# Substitutions in a minibinder against a Chlamydiota leucine-rich repeat protein

The target was a leucine-rich repeat domain-containing protein from a Chlamydiota bacterium, possibly a single domain of it.

Target sequence: MNINSIIKIWERIQNDYPRLLDYPDFTQLEDETCSAIIEKFDVWTKKNKDNISRLHLDILNLKYLPEAIGNLSKLECLWLGNNQISTLPETLGNLRNLKKLWLGNNPIGTLPENVEKFIKSIEEKD

Starting 94-residue minibinder: DREEKRQEYLEKLKKLALSLYRYANELAVYIDTESEEFKRIEDAIFEVTNMYGAVSNAEEFTEELEEEAQEVVEEQEKYVEELEELLEEAERRN

The target's site comprised helix residues R12, N15 and D16, strand residues R54, H56, C77, W79, K100 and W102, and loop residues Y17, R19, D58, I59, N82, K99 and N105. The binder faced it with helices 1 and 2 and their connecting loop. All structures and binding effects were computed, and none was measured. Substituted positions always belong to the binder.

## 1. Position 42

Replacing E with V at position 42 was predicted to impair recognition of the target. In helix 2, E42 had formed salt bridges with target R54 and K100. Uncharged valine lost both and packed on target W79, apparently a poor exchange.

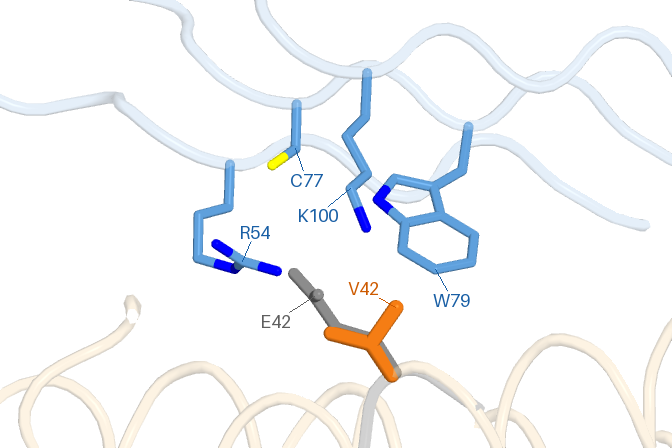
E to V at position 42 near target R54, W79 and K100, with the old side chain gray, the new one orange and target residues blue. Each close-up shows one of several predicted models, with close polar atoms joined by dashes; the description keeps to bonds found in a majority of the models.

## 2. Position 42

In the model, E to R at position 42 seemed to hurt binding. Arginine brought a positive charge toward basic target residues and lost both salt bridges. Packing on target W79 and a new hydrogen bond from binder N25 to target R54 did not compensate.

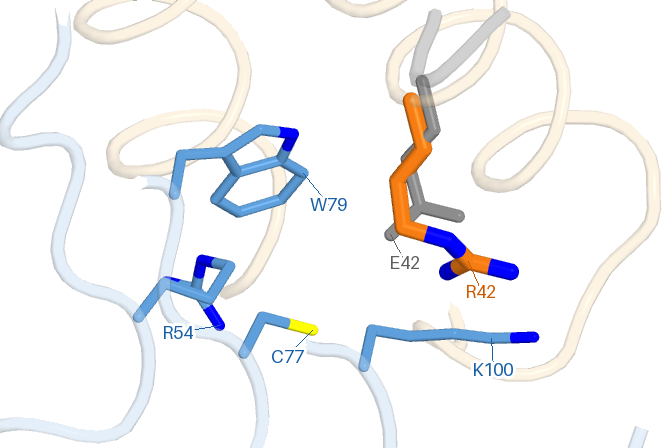
E to R at position 42, with target R54, C77, W79 and K100.

## 3. Position 50

Carrying N to S at position 50, the modelled complex appeared about as stable as the running best. N50, in helix 2, had only grazed target W102, so the shorter serine gave up little by making no lasting contact. N50 was retained.

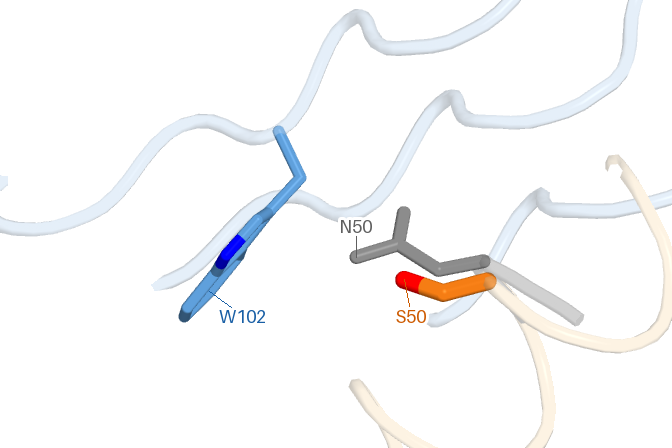
N to S at position 50, with target W102.

## 4. Position 34

The mutant with E to D at position 34 was classified as roughly neutral in predicted affinity. Both acids formed a salt bridge from the binder's loop to target K99, suggesting that a shorter reach sufficed. E34 stayed.

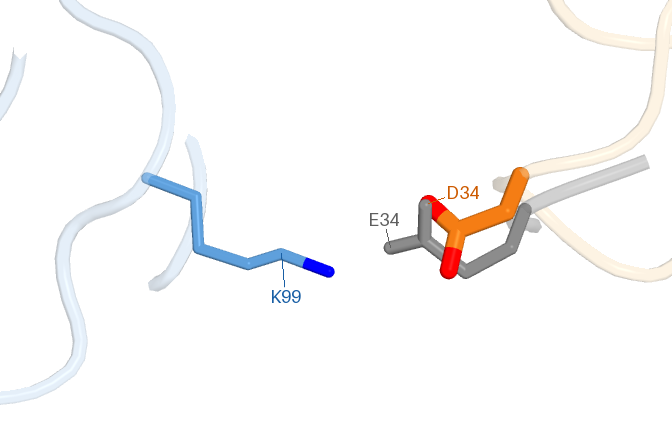
E to D at position 34, with target K99.

## 5. Positions 25 and 52

The binder bearing N to D at position 25 and Y to H at position 52 was predicted to fall far below the running best. N25 (helix 1) had brushed target D16, Y17, R54 and H56, while Y52 (helix 2) had packed on target I59 and N82. The mutant could not be placed reliably. Repulsion from D16 or reduced aromatic packing were possible, unseparated causes.

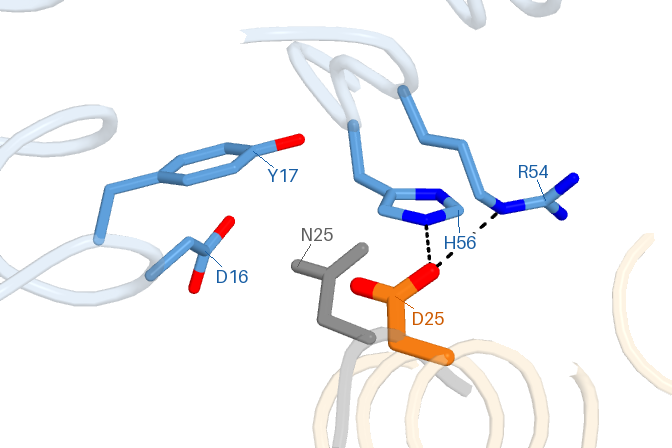
N to D at position 25, with target D16, Y17, R54 and H56.

## 6. Positions 25 and 49

N to T at position 25 and T to N at position 49 together raised the predicted affinity. T25 packed on target D16 and Y17, which asparagine had scarcely reached. In helix 2, N49 preserved threonine's packing on target D58 and backbone hydrogen bond with target N82. Closer packing may have helped, but neither substitution was tested alone. Both were carried forward in the new running best.

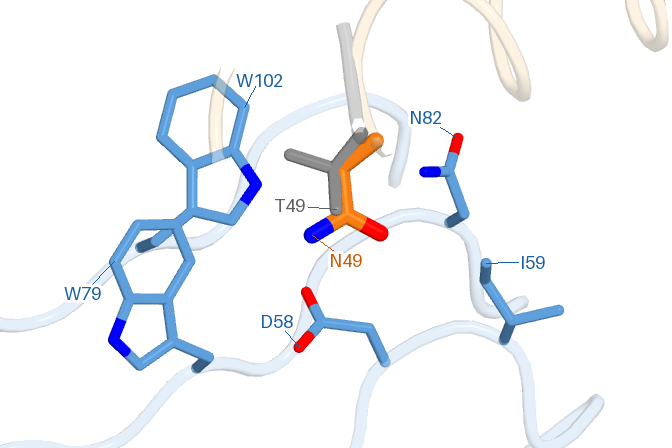
T to N at position 49, with target D58, I59, W79, N82 and W102.

## 7. Positions 42 and 49

With E to R at position 42 and N to I at position 49, recognition was expected to deteriorate sharply. R42 lost the salt bridges and only skimmed the target. I49 kept asparagine's contacts and added packing on target W79, but set a nonpolar side chain against charged target D58. Arginine had already been unfavorable alone, and isoleucine's share remained unclear.

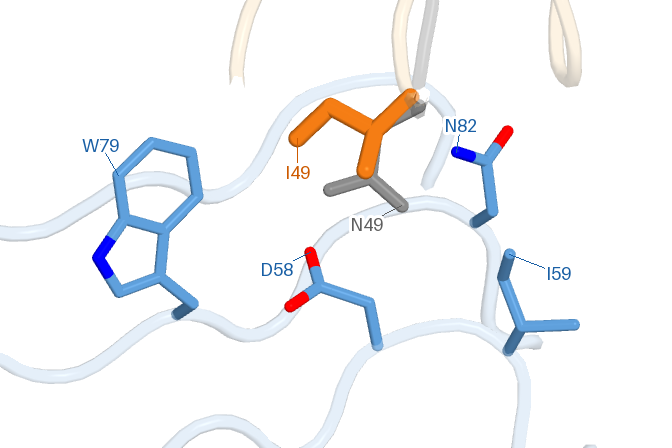
N to I at position 49, with target D58, I59, W79 and N82.

## 8. Position 42

E to Q at position 42 seemed to weaken modelled binding. Glutamine, similar in shape to glutamate but uncharged, hydrogen-bonded to target R54 and formed neither salt bridge. This pointed to the negative charge as the useful feature.

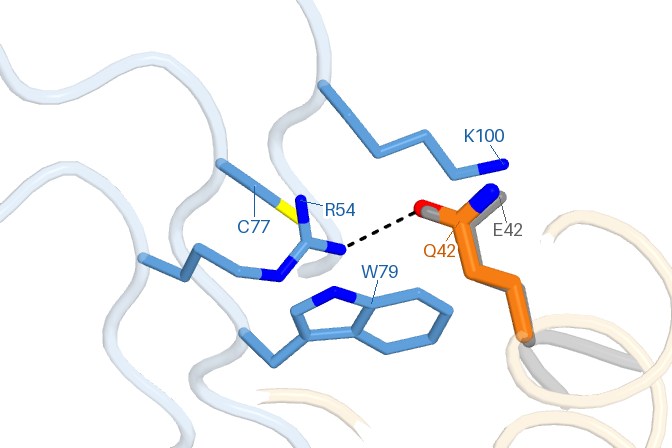
E to Q at position 42, with target R54, C77, W79 and K100.

## 9. Positions 22 and 42

Carrying R to K at position 22 and E to G at position 42, the computed complex appeared much less stable than the running best. K22, in helix 1, lost arginine's faint contacts with target N15 and D16. Glycine removed the salt bridges and may have loosened helix 2, although binder N49 gained packing on target W102. The two effects were not separated.

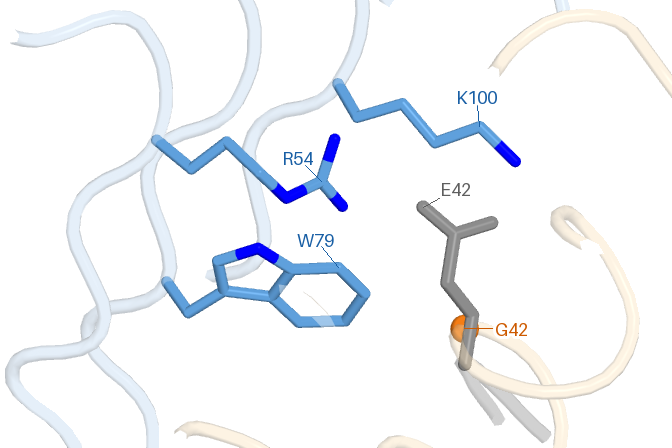
E to G at position 42, with target R54, W79 and K100.

## 10. Positions 24 and 42

The mutant combining A to V at position 24 with E to P at position 42 was classified by prediction as affinity-reducing. V24, in helix 1, turned a marginal contact with target H56 into packing. Proline, which tends to disrupt helices, lost both salt bridges, possibly masking any benefit from valine. Binder T25 traded packing on target D16 for a hydrogen bond to its backbone, and binder N49 gained one to target N82.

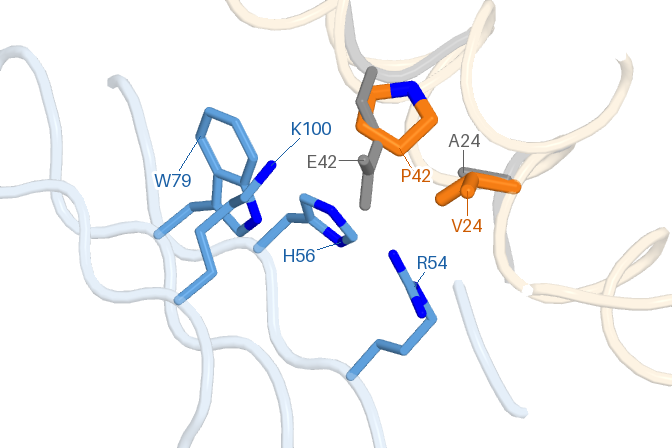
E to P at position 42 and A to V at position 24, with target R54, H56, W79 and K100.

## 11. Position 42

The binder bearing E to I at position 42 greatly underperformed the running best in the prediction. Like valine, isoleucine exchanged the salt bridges for packing on target W79, and binder T25 also stopped packing on target D16. Hydrophobic contact again appeared unable to replace charge pairing.

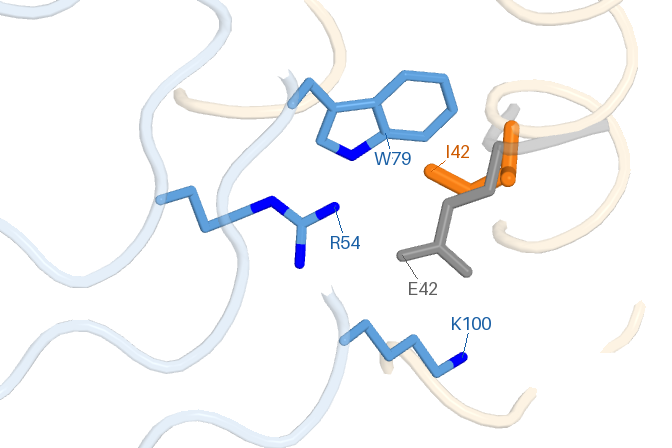
E to I at position 42, with target R54, W79 and K100.

## 12. Positions 14 and 21

K to L at position 14 with Y to F at position 21, both in helix 1, left predicted affinity essentially unchanged. L14 packed on target I59 as lysine had. F21 kept the packing on target R12, H56 and D58 but lost the hydrogen bond to D58. The hydroxyl thus seemed dispensable, unless leucine offset its loss. Neither substitution was kept.

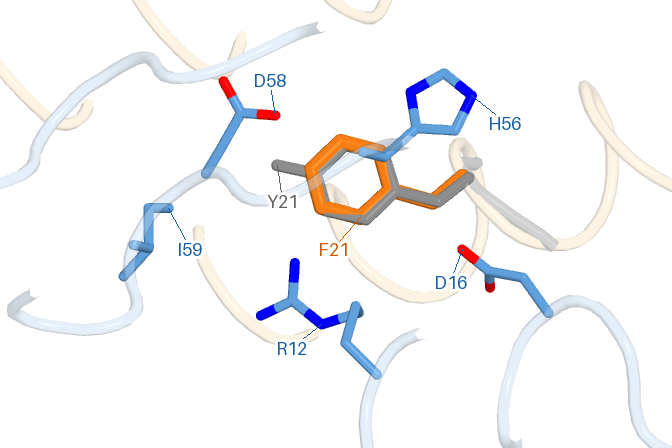
Y to F at position 21, with target R12, D16, H56, D58 and I59.

## 13. Positions 34 and 45

On changing E to R at position 34 and I to L at position 45, recognition was predicted to decline. R34 lost the salt bridge to target K99, whose charge it now shared. L45, in helix 2, still packed on target W79, and binder N49 gained a hydrogen bond to target N82. Charge reversal was the likelier cause, though it was not isolated.

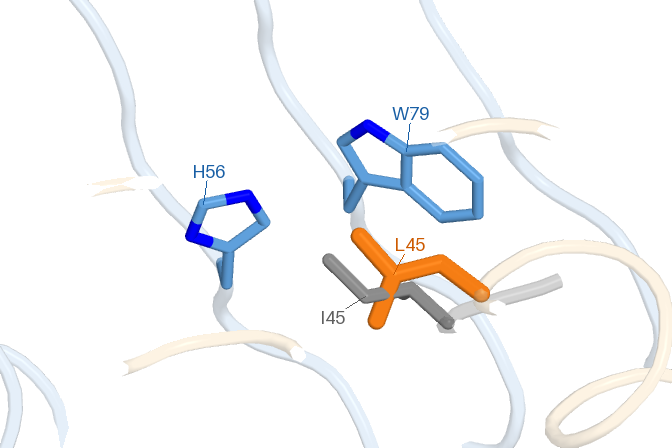
I to L at position 45, with target H56 and W79.

## 14. Position 21

Y to W at position 21 seemed to hurt predicted binding. Tryptophan packed on target D16 and H56 and hydrogen-bonded to H56, but left target R12 and D58. Binder L18 lost its packing on R12, and binder T25 on target D16 and Y17, although binder N49 gained a hydrogen bond to target N82. The larger ring probably displaced its neighbors.

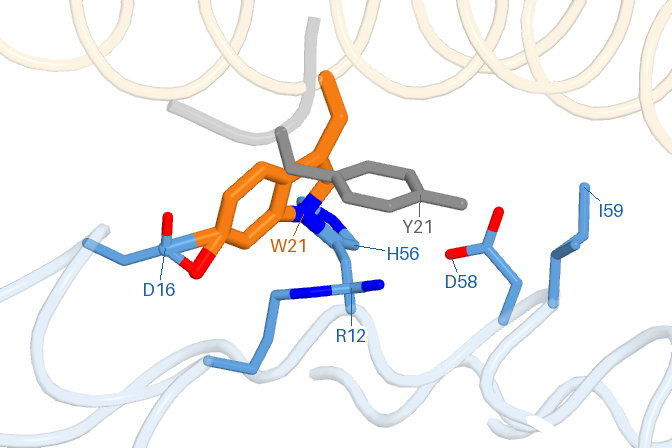
Y to W at position 21, with target R12, D16, H56, D58 and I59.

## 15. Positions 49 and 52

Carrying N to M at position 49 and Y to M at position 52, the modelled complex appeared far less stable than the running best. No dependable binding arrangement emerged, so new contacts were unknown. Flexible, nonpolar methionines may have poorly replaced the amide beside target D58 and the ring against target I59 and N82.

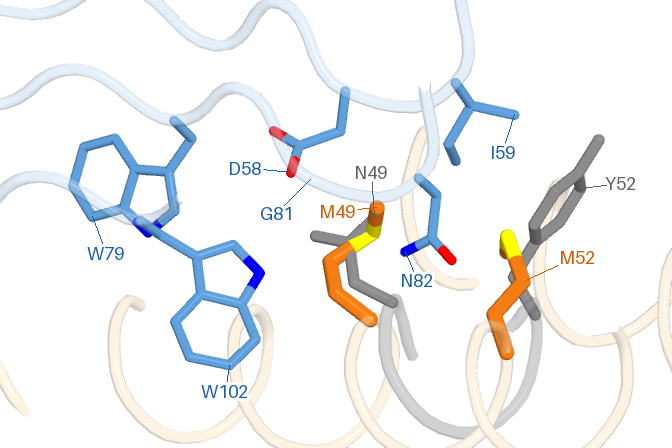
N to M at position 49 and Y to M at position 52, with target D58, I59, W79, G81, N82 and W102.

## 16. Position 16

The mutant with L to V at position 16 was classified as enhancing predicted affinity and became the running best. Neither side chain, in helix 1, made lasting contact with the target, and binder Y21 lost its hydrogen bond to target D58. The contacts did not explain the gain.

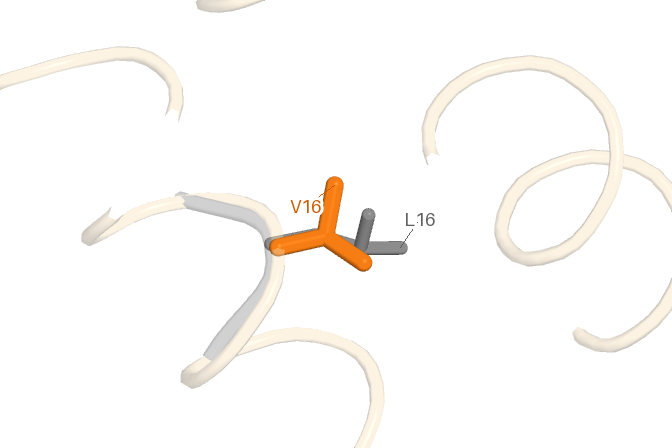
L to V at position 16, with no target residue close enough to be drawn.

## The final design and what the predictions favored

The best design overall carried L to V at position 16, N to T at position 25 and T to N at position 49. Its interface was confidently modelled, and it was predicted to bind far better than the start.

Final sequence: DREEKRQEYLEKLKKVALSLYRYATELAVYIDTESEEFKRIEDAIFEVNNMYGAVSNAEEFTEELEEEAQEVVEEQEKYVEELEELLEEAERRN

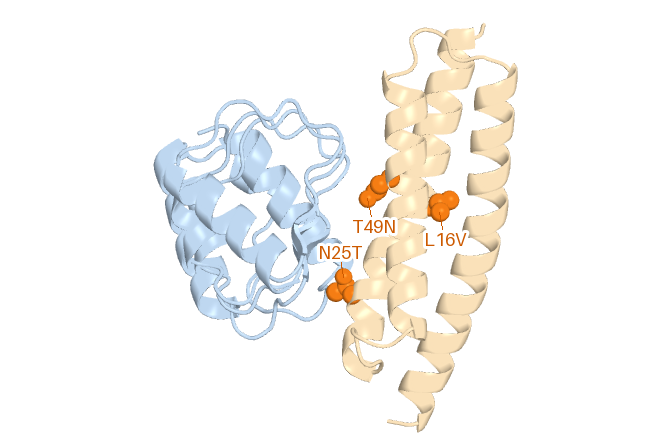
The final complex, with the target pale blue, the binder pale orange and the side chains that differ from the start as orange spheres.

The predictions favored acidic side chains opposite the target's basic residues: glutamate at binder position 42 for R54 and K100, and either acid at 34 for K99. They also favored a single aromatic ring at 21, against target R12, H56 and D58, and valine at 16, away from the target. The pairing of T25 with N49 was preferred, and N49 hydrogen-bonded to target D58 in the final model.

Binder Y52 packed on target I59 and N82, and both mutants replacing it lost a reliable fit, though each carried another substitution. Binder I45 and F46 covered target W79, with F46 also reaching W102. Binder K14, L18 and F38 packed on target I59, R12 and R54, respectively, and binder N57 hydrogen-bonded to target N105. None of these positions was varied alone.

The predictions argued against removing or reversing the charge at 42 and against tryptophan at 21. Less certainly, they disfavored arginine at 34, aspartate at 25, nonpolar residues at 49 and replacing the tyrosine at 52.